How does a protein grip a surface where aromatic rings, charged side chains and bare backbone lie side by side? The rings favor being covered, while the polar groups need new partners for any water they lose. That was the problem posed by a site, made mostly of loops, on a cupin domain protein from Candidatus Methanofastidiosa.

The target: MPFKNLKDIEEKVIYPGYKAKFIHSENITLAHWTIEEGSSFPEHFHENEQILSVLEGKLELRIGDKTKILKQGEAAIIPPYIAHSGKAIKKTNAIDVFYPLRRDYF

The starting binder, a nanobody: QVQLQESGGGLVQAGGSLRLSCAASGNFSPDDVMGWYRQAPGKEREFVAGIGIVGIGYADSVKGRFTISRDNAKNTVYLQMNSLKPEDTAVYYCAATNERRVKLYWGQGTQVTVSS

A model of the two together, with the target as the first chain:
């Protein structure tokens, strides 16, 4: 069924304060994040290229040696294998796109 | 916990080759993503090469000269470094992230010195 409704998708807690609903295609994972104010995600990397787009709130991202607070309408590109971490300055809704699939989120 | 131990560093003439090894122990999985970073004096740590479930990636500065590979039977990742340049001089760190991708582990580092 090619059509998806977020209401039908289970929300998963990935790390304290970081919840997401996932849509997996053949090649891509899309994540709808809800991130609690003040929540930090530890530094990590993965083989997947990632695009993170902030829909609402404020999310501080460190990517390699660069840091920026992203707000509504702002996005970041995280290349494969580049270490990154995040902190929600305000409660944040964001979309992540990953290529290839994030099988660890299945 | 994953523990990482690098070996194979040393002094080599420009144009030479070295092979670095990183042995992983503890709760290691073939699904773990592993890679190599390096840090030269006075510089930030930078990505060199990575290997995941389906893909391999290289920094532009090492493409064509370095090759990453993995031996899952030995839980070991290798970095074959060919055509070495003085600019490759750095401490090389093995890195791994667990299967859940929520924690990053670093080795102690191994020094690579490339002389003119």
């Amino acid at each position: 069924m090619p059509f998806k409704n977020l209401k039908d998708i289970e929300e998963k807690v990935i790390y304290p304060g970081y919840k997401a609903k996932f849509i997996h295609s053949e090649n891509i994972t899309l994540a709808h994040w809800t991130i609690e104010e003040g929540s930090s995600f530890p530094e990590h990397f993965h083989e997947n290229e990632q695009i993170l787009s902030v829909l609402e709130g404020k999310l501080e991202l460190r990517i390699g040696d660069k840091t920026k607070i992203l707000k509504q309408g702002e996005a970041a590109i995280i290349p494969p294998y580049i270490a990154h971490s995040g902190k929600a300055i305000k409660k944040t809704n964001a979309i992540d796109v990953f290529y290839p699939l994030r099988r660890d989120y299945f | 916990q994953v523990q990482l131990q690098e070996s194979g560093g040393g002094l080599v003439q420009a144009g030479g080759s070295l092979r670095l090894s990183c042995a992983a122990s503890g709760n290691f999985s073939p699904d773990d993503v592993m890679g190599w970073y390096r840090q030269a004096p006075g510089k930030e740590r930078e990505f060199v090469a990575g290997i995941g479930i389906v893909g391999i990636g290289y920094a532009d500065s090492v493409k064509g000269r370095f090759t990453i590979s993995r031996d899952n039977a030995k839980n070991t990742v290798y970095l074959q470094m060919n055509s070495l340049k003085p600019e490759d001089t750095a401490v090389y760190y093995c890195a791994a992230t667990n299967e859940r991708r929520v924690k990053l582990y670093w080795g102690q580092g191994t020094q690579v010195t490339v002389s003119s």

All structures were computed, and each edit's effect was judged from the predicted interface, with nothing measured. Residues are numbered sequentially along each chain, not by an antibody scheme.

At the start, the nanobody's binding loops, CDR1 to CDR3, shared the work with its framework. Binder Val33, Tyr37, Ala95, Thr97 and Leu104 surrounded target Phe45, while the CDR2 backbone hydrogen-bonded to target Glu47 and Tyr81. Each round edited the template, meaning the best design so far, and was compared with it.

## Round 1

Gly35Asp/Gly50Asp/Ala95Asn gave a much poorer predicted binder. The glycines, in CDR1 and CDR2, had grazed target Phe45 and Tyr81 respectively, and Ala95 in CDR3 had rested against Phe45. The variant could not be placed reliably, but burying polar groups beside those rings may have been costly.

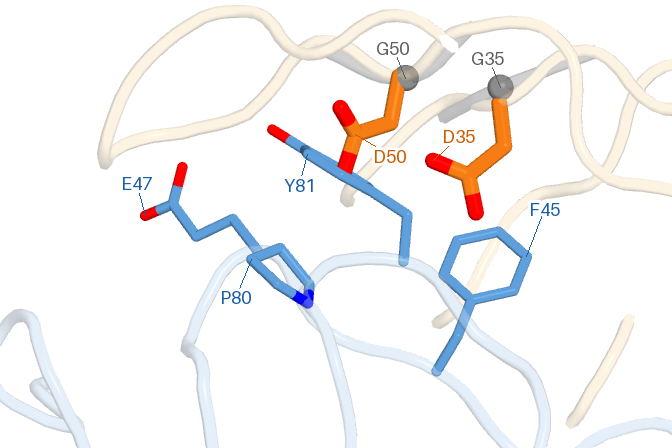
Gly35Asp/Gly50Asp laid onto the template's pose near target Phe45 and Tyr81, with old side chains gray, new ones orange and target residues blue. These views use one predicted model apiece and draw its polar contacts as dashes; the text goes by what most predictions agree on, which may be fewer bonds.

## Round 2

With Gly35Met/Thr97Gly, the nanobody was a far poorer predicted binder. The edits added bulk at one position beside target Phe45 and removed a CDR3 side chain that had leaned on it. No dependable structure emerged to separate their effects.

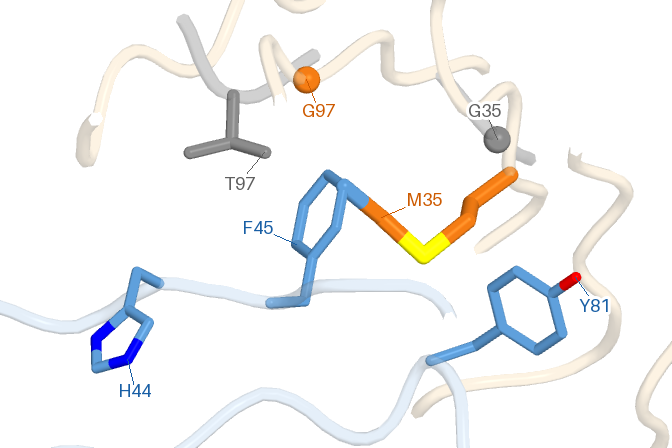
Gly35Met/Thr97Gly beside target His44, Phe45 and Tyr81.

## Round 3

Ile51Leu/Gly57Ser/Leu104Val made a poorer predicted binder. The two CDR2 positions had only brushed target Tyr81, whereas Leu104 in CDR3 had lain across target Glu43, His44 and Phe45. The shorter valine perhaps covered less of that stretch, though the variant's placement was uncertain.

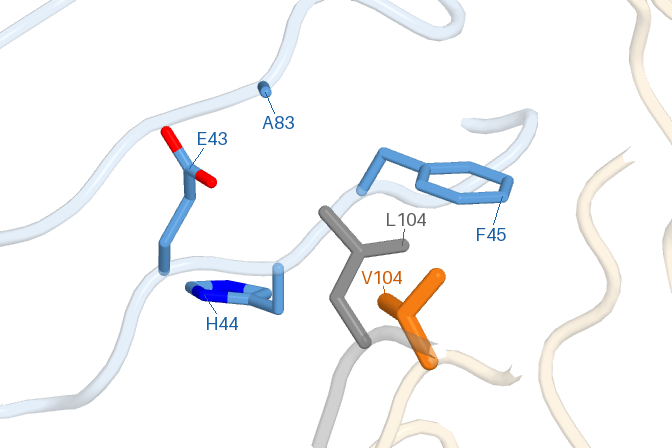
Leu104Val near target Glu43, His44 and Phe45.

## Round 4

Gly50Ala/Arg100Lys was a poorer predicted binder. Gly50 had made only slight contact with target Tyr81, as had Arg100 in CDR3 with target Asp104. Those contacts did not explain the decline, and the new complex was too uncertain to interpret.

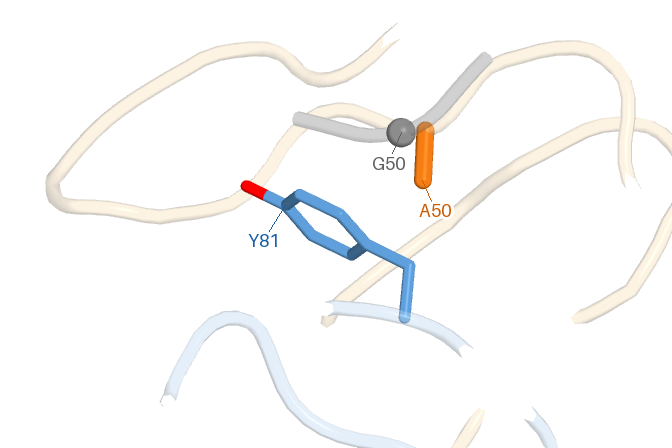
Gly50Ala next to target Tyr81.

## Round 5

The CDR3 edits Thr97Ile/Val102Met/Leu104Tyr produced a much poorer predicted binder. The original residues had covered target Phe41 and the stretch from Glu43 to Phe45. Every replacement was larger, so crowding was plausible, although there was no trustworthy pose to check.

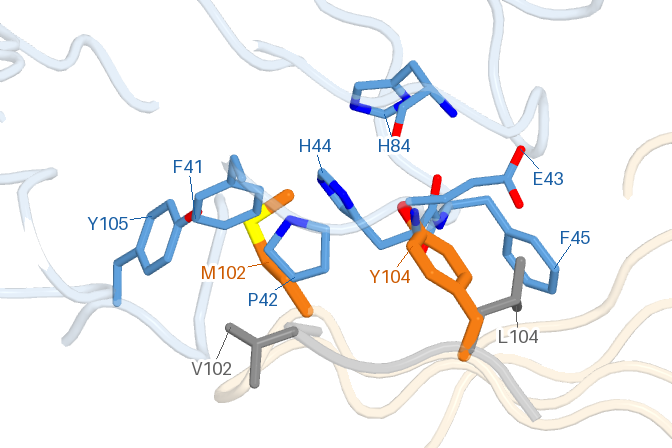
Val102Met/Leu104Tyr laid onto the template's pose, along target Phe41 to Phe45.

## Round 6

Gly57His/Leu104Phe yielded a poorer predicted binder. One ring arrived near target Tyr81, and another replaced the leucine lying on target Glu43 to Phe45, leaving the binding geometry unresolved. Valine, tyrosine and phenylalanine at binder position 104 had now all accompanied declines, always alongside other edits.

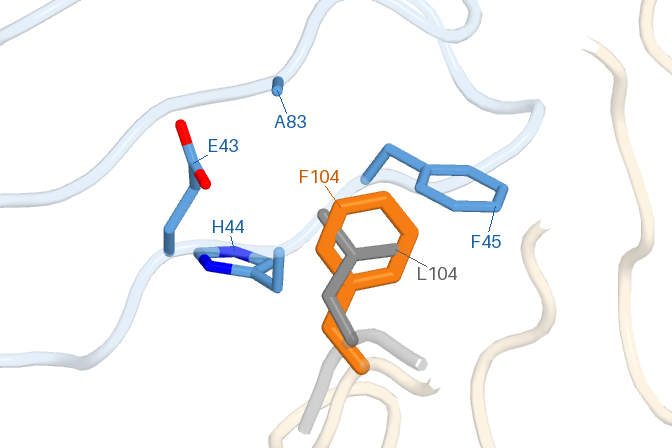
Leu104Phe beside target Glu43, His44 and Phe45.

## Round 7

Val54Ile/Thr97Leu/Arg101Ser was about as good a predicted binder as the template, which was kept. Ile54 retained its backbone hydrogen bond and added packing against target Glu47 and Pro100, while Leu97 reached target His44 as well as Phe45. Ser101 removed a positive charge near target Arg102 but gave up contact with it and with target His46 and Asp104. Binder Tyr37 and Gly52 also lost hydrogen bonds, so gains and losses may have cancelled.

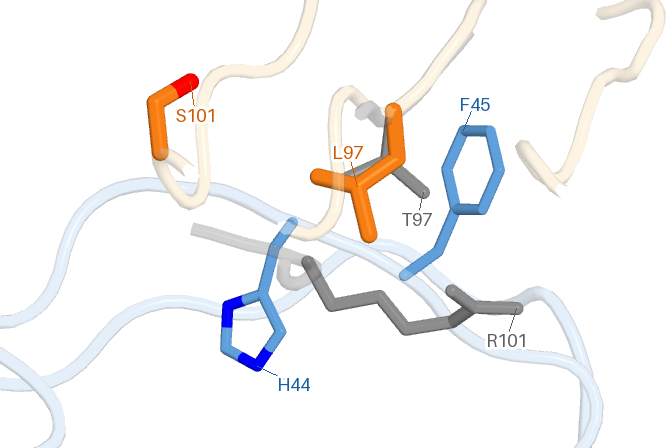
Thr97Leu/Arg101Ser with target His44 and Phe45, the template laid onto the new pose.

## Round 8

In CDR2, Gly50Leu/Gly52Thr gave a far poorer predicted binder. Both glycines had sat by target Tyr81, with Gly52 hydrogen-bonding to it through the backbone. Glycine allows close approaches and unusual backbone angles, which may have mattered here, but the variant had no reliable pose.

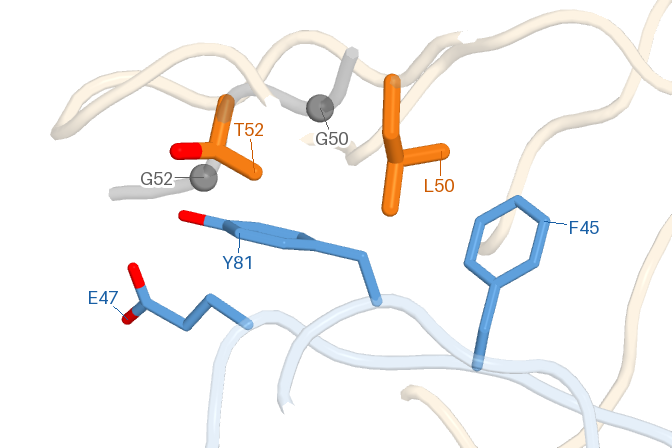
Gly50Leu/Gly52Thr near target Phe45, Glu47 and Tyr81.

## Round 9

Gly50Trp/Lys103Tyr was a much poorer predicted binder. Gly50 had skimmed target Tyr81, Lys103 in CDR3 had skimmed target Glu43, and their replacements could not be located with confidence. Every substitution at binder position 50 had come with a decline, suggesting limited room, though none was tested alone.

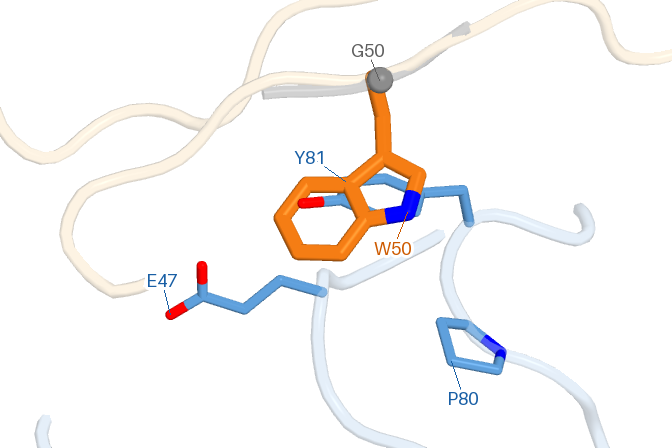
Gly50Trp laid onto the template's pose near target Glu47, Pro80 and Tyr81.

## Round 10

Ile53Val/Gly55Thr made a much better predicted binder and became the template. Both CDR2 positions kept their backbone hydrogen bonds, and the Thr55 side chain added its own to target Glu47 and Tyr81. Thr55 and the neighboring Val54 also settled against target Pro100.

Threonine offers a hydroxyl and a methyl group, which suits a spot where polar partners adjoin a nonpolar proline ring. The contacts pointed toward Thr55, although its effect was not separated from that of Val53.

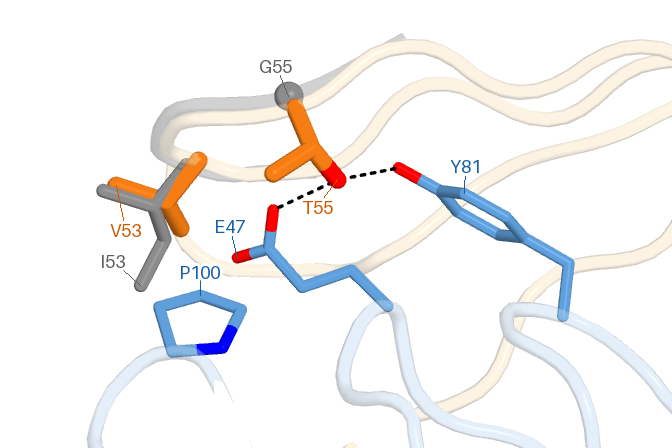
Ile53Val/Gly55Thr with target Glu47, Tyr81 and Pro100.

## Round 11

Val33Thr/Ile56Thr/Glu99Leu produced a far better predicted binder, and all three edits were carried forward. In CDR1, Thr33 kept contact with target Phe45 and Tyr81 and added His46, while position 56 in CDR2 remained peripheral. In CDR3, Glu99 had scarcely reached target Asp104, but Leu99 lay against both Asp104 and His46.

Removing a negative charge near an aspartate may have eased repulsion while improving packing. Binder Thr97 and Val102 also gained contact with target His44, so the benefit could not be assigned to one edit.

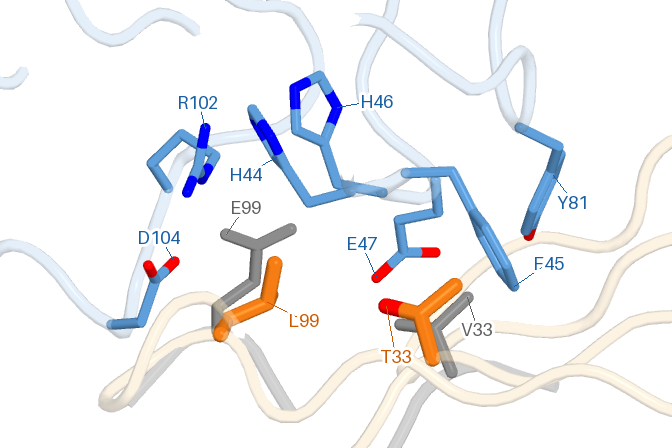
Val33Thr/Glu99Leu among target Phe45, His46, Tyr81 and Asp104.

## Round 12

The single edit Thr33Pro gave a better predicted binder and entered the template. Proline stayed against target Phe45 and His46 but let go of Tyr81, and binder Leu99 lost contact with target His46. The contacts thus did not explain the gain. Proline restricts the backbone and may have steadied CDR1 in a suitable shape.

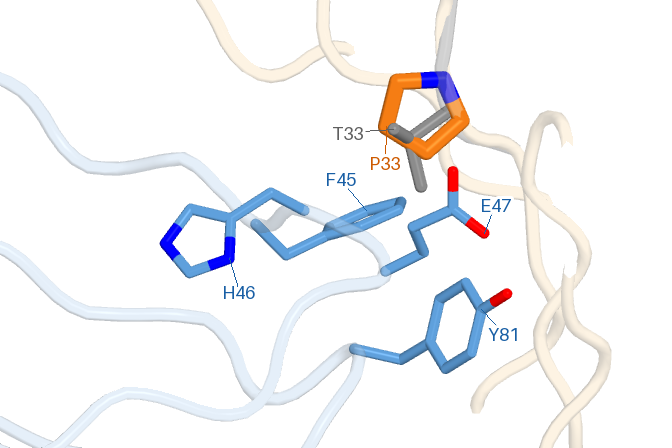
Thr33Pro beside target Phe45, His46 and Tyr81.

## Round 13

Pro33Phe/Met34Ile/Leu104Asn was a much poorer predicted binder. Phe33 regained target Tyr81, Ile34 lost the methionine's faint contacts, and Asn104 exchanged packing against target Glu43 for a hydrogen bond to its backbone. Elsewhere, binder Tyr37 lost its bond to target Ala83, and binder Thr55 left target Pro100. The local gains may have come at the expense of the overall fit.

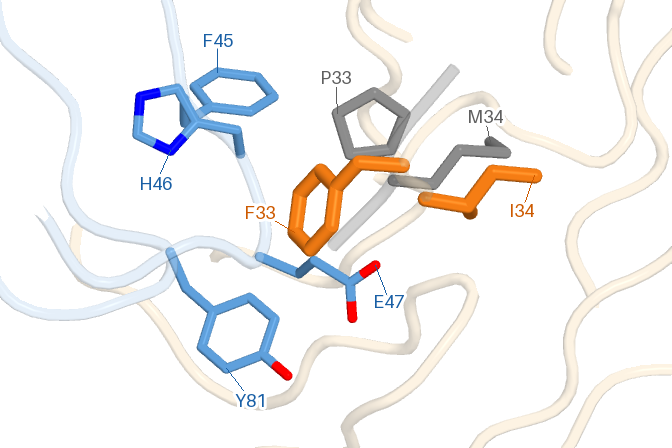
Pro33Phe/Met34Ile near target Phe45, His46 and Tyr81.

## Round 14

Thr55Asp/Thr97Phe resulted in a far poorer predicted binder. Asp55 kept the backbone bonds but lost threonine's side-chain bonds to target Glu47 and Tyr81, along with the Pro100 contact. A carboxylate was probably an unsuitable neighbor for that glutamate. Phe97 still touched target His44 but lacked the hydrogen bond that the template's Thr97 now made to the target backbone at Phe45.

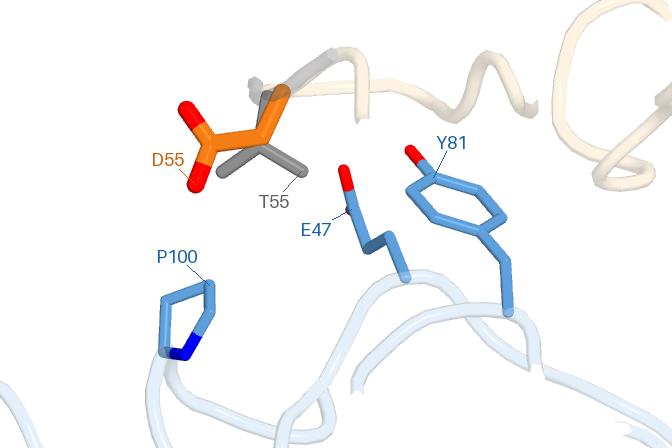
Thr55Asp with target Glu47, Tyr81 and Pro100.

## Round 15

With Ala95Phe/Leu99Lys, the design became a much poorer predicted binder. Lysine might have paired with target Asp104, yet it made no lasting contact where leucine had packed. Phe95 touched target Phe45 just as alanine had, while binder Tyr37 lost its bond to the backbone of target Tyr81, possibly displaced by the added bulk.

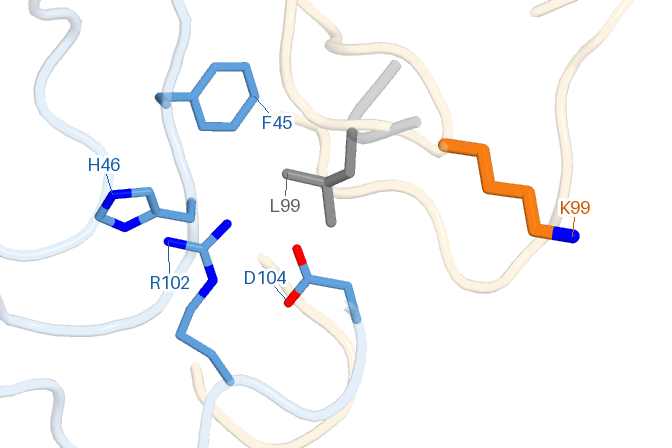
Leu99Lys near target His46, Arg102 and Asp104.

## Round 16

Gly35Leu alone made a far poorer predicted binder. Where glycine had hardly met target Phe45, leucine pressed against both Phe45 and Tyr81, but binder Tyr37 lost its hydrogen bonds to the target backbone at Tyr81 and Ala83. A side chain here probably acted as a wedge, which would also fit the earlier aspartate and methionine variants. Extra hydrophobic contact did not ensure a better interface.

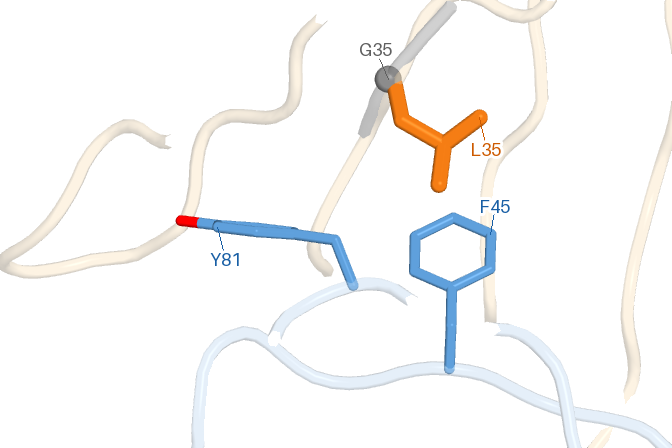
Gly35Leu beside target Phe45 and Tyr81.

## Round 17

Pro33Lys/Val53Lys/Leu99Arg gave a much poorer predicted binder. Lys33 traded target His46 for Glu47 without forming a salt bridge, Lys53 merely kept its backbone bond, and Arg99 hardly reached target Asp104. Binder Thr97 also lost its hydrogen bond to target Phe45. The positive charges apparently gained little from the nearby acids.

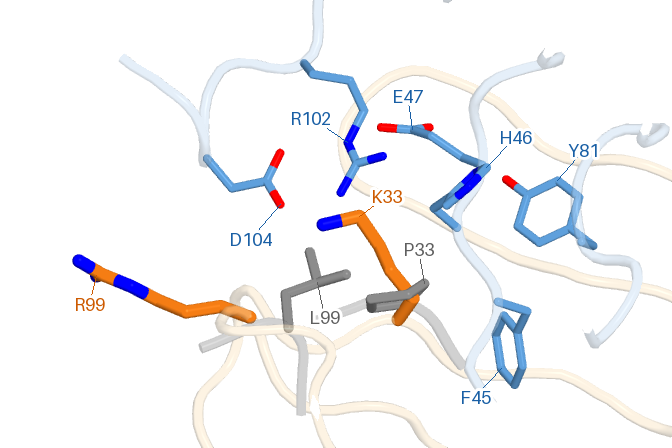
Pro33Lys/Leu99Arg among target Phe45, His46, Glu47 and Asp104.

## Round 18

Thr56Ser/Thr97Arg was a far poorer predicted binder. Position 56 stayed at the fringe of target Tyr81. Arg97 preserved the contact with target His44 and the bond to the Phe45 backbone, and even added packing, but brought its charge close to target Arg102. Repulsion may have contributed, as may the lost contact between binder Pro33 and target His46.

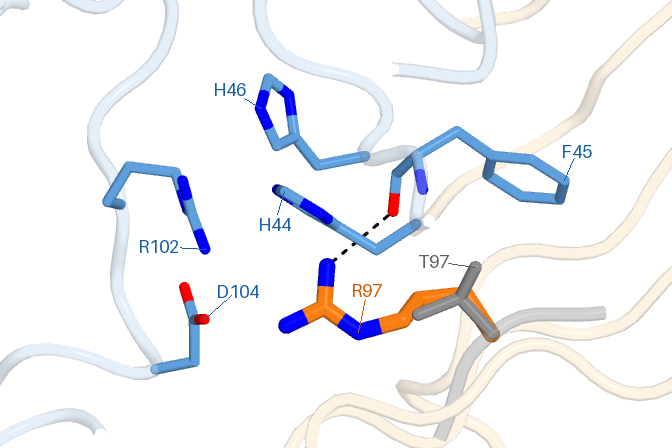
Thr97Arg with target His44, Phe45 and Arg102.

## Round 19

Thr97Ile/Leu99Tyr yielded a poorer predicted binder. Ile97 added packing against target Phe45 but had no hydroxyl to bond with its backbone. Tyr99 kept target Asp104 and reached His46, while binder Pro33 lost that histidine. The added bulk seemingly did not repay these losses.

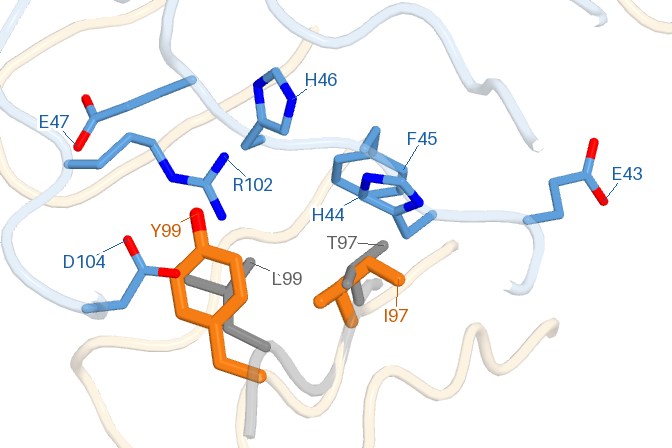
Thr97Ile/Leu99Tyr near target His44, Phe45, His46 and Asp104.

## What the predictions favored

The best design came from round 12. Carrying Val33Pro/Ile53Val/Gly55Thr/Ile56Thr/Glu99Leu, it was a much better predicted binder than the starting nanobody, with a confidently modelled interface.

Its sequence: QVQLQESGGGLVQAGGSLRLSCAASGNFSPDDPMGWYRQAPGKEREFVAGIGVVTTGYADSVKGRFTISRDNAKNTVYLQMNSLKPEDTAVYYCAATNLRRVKLYWGQGTQVTVSS

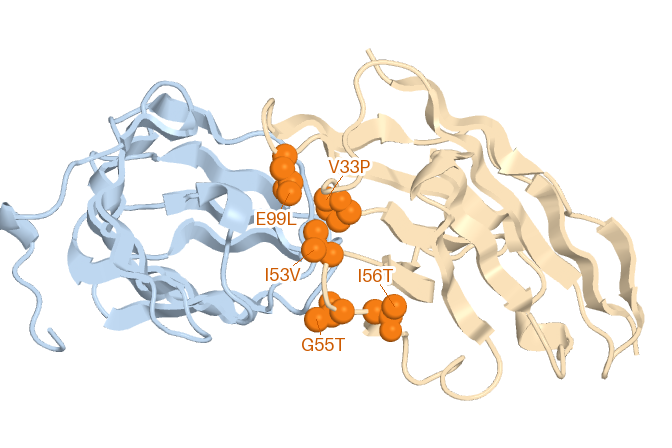
The final complex, with the target pale blue, the binder pale orange and side chains that differ from the start as orange spheres.

The predictions favored compact residues around target Phe45 and Tyr81, anchored by hydrogen bonds. Binder Tyr37 bonded to the target backbone, and the backbone of binder positions 52 to 55 engaged target Glu47 and Tyr81. Threonine's small, hydroxyl-bearing side chain suited binder positions 55 and 97, although leucine at 97 was tolerated in one combination.

Around these anchors, the favored binder residues were nonpolar: Pro33 and Ala95 against target Phe45, Phe47 against target Tyr81 and Ile82, Leu99 by target Asp104, and Val102 and Leu104 along target Phe41 to Phe45.

The clearest things to preserve, each supported by a single edit, were proline at binder position 33 and glycine at 35. Less directly, the combined edits argued against any side chain at 50, an acid at 55, positive charge at 97 or 99, and replacing Ala95 or Leu104. Above all, the predictions favored added contact that left the existing hydrogen bonds intact.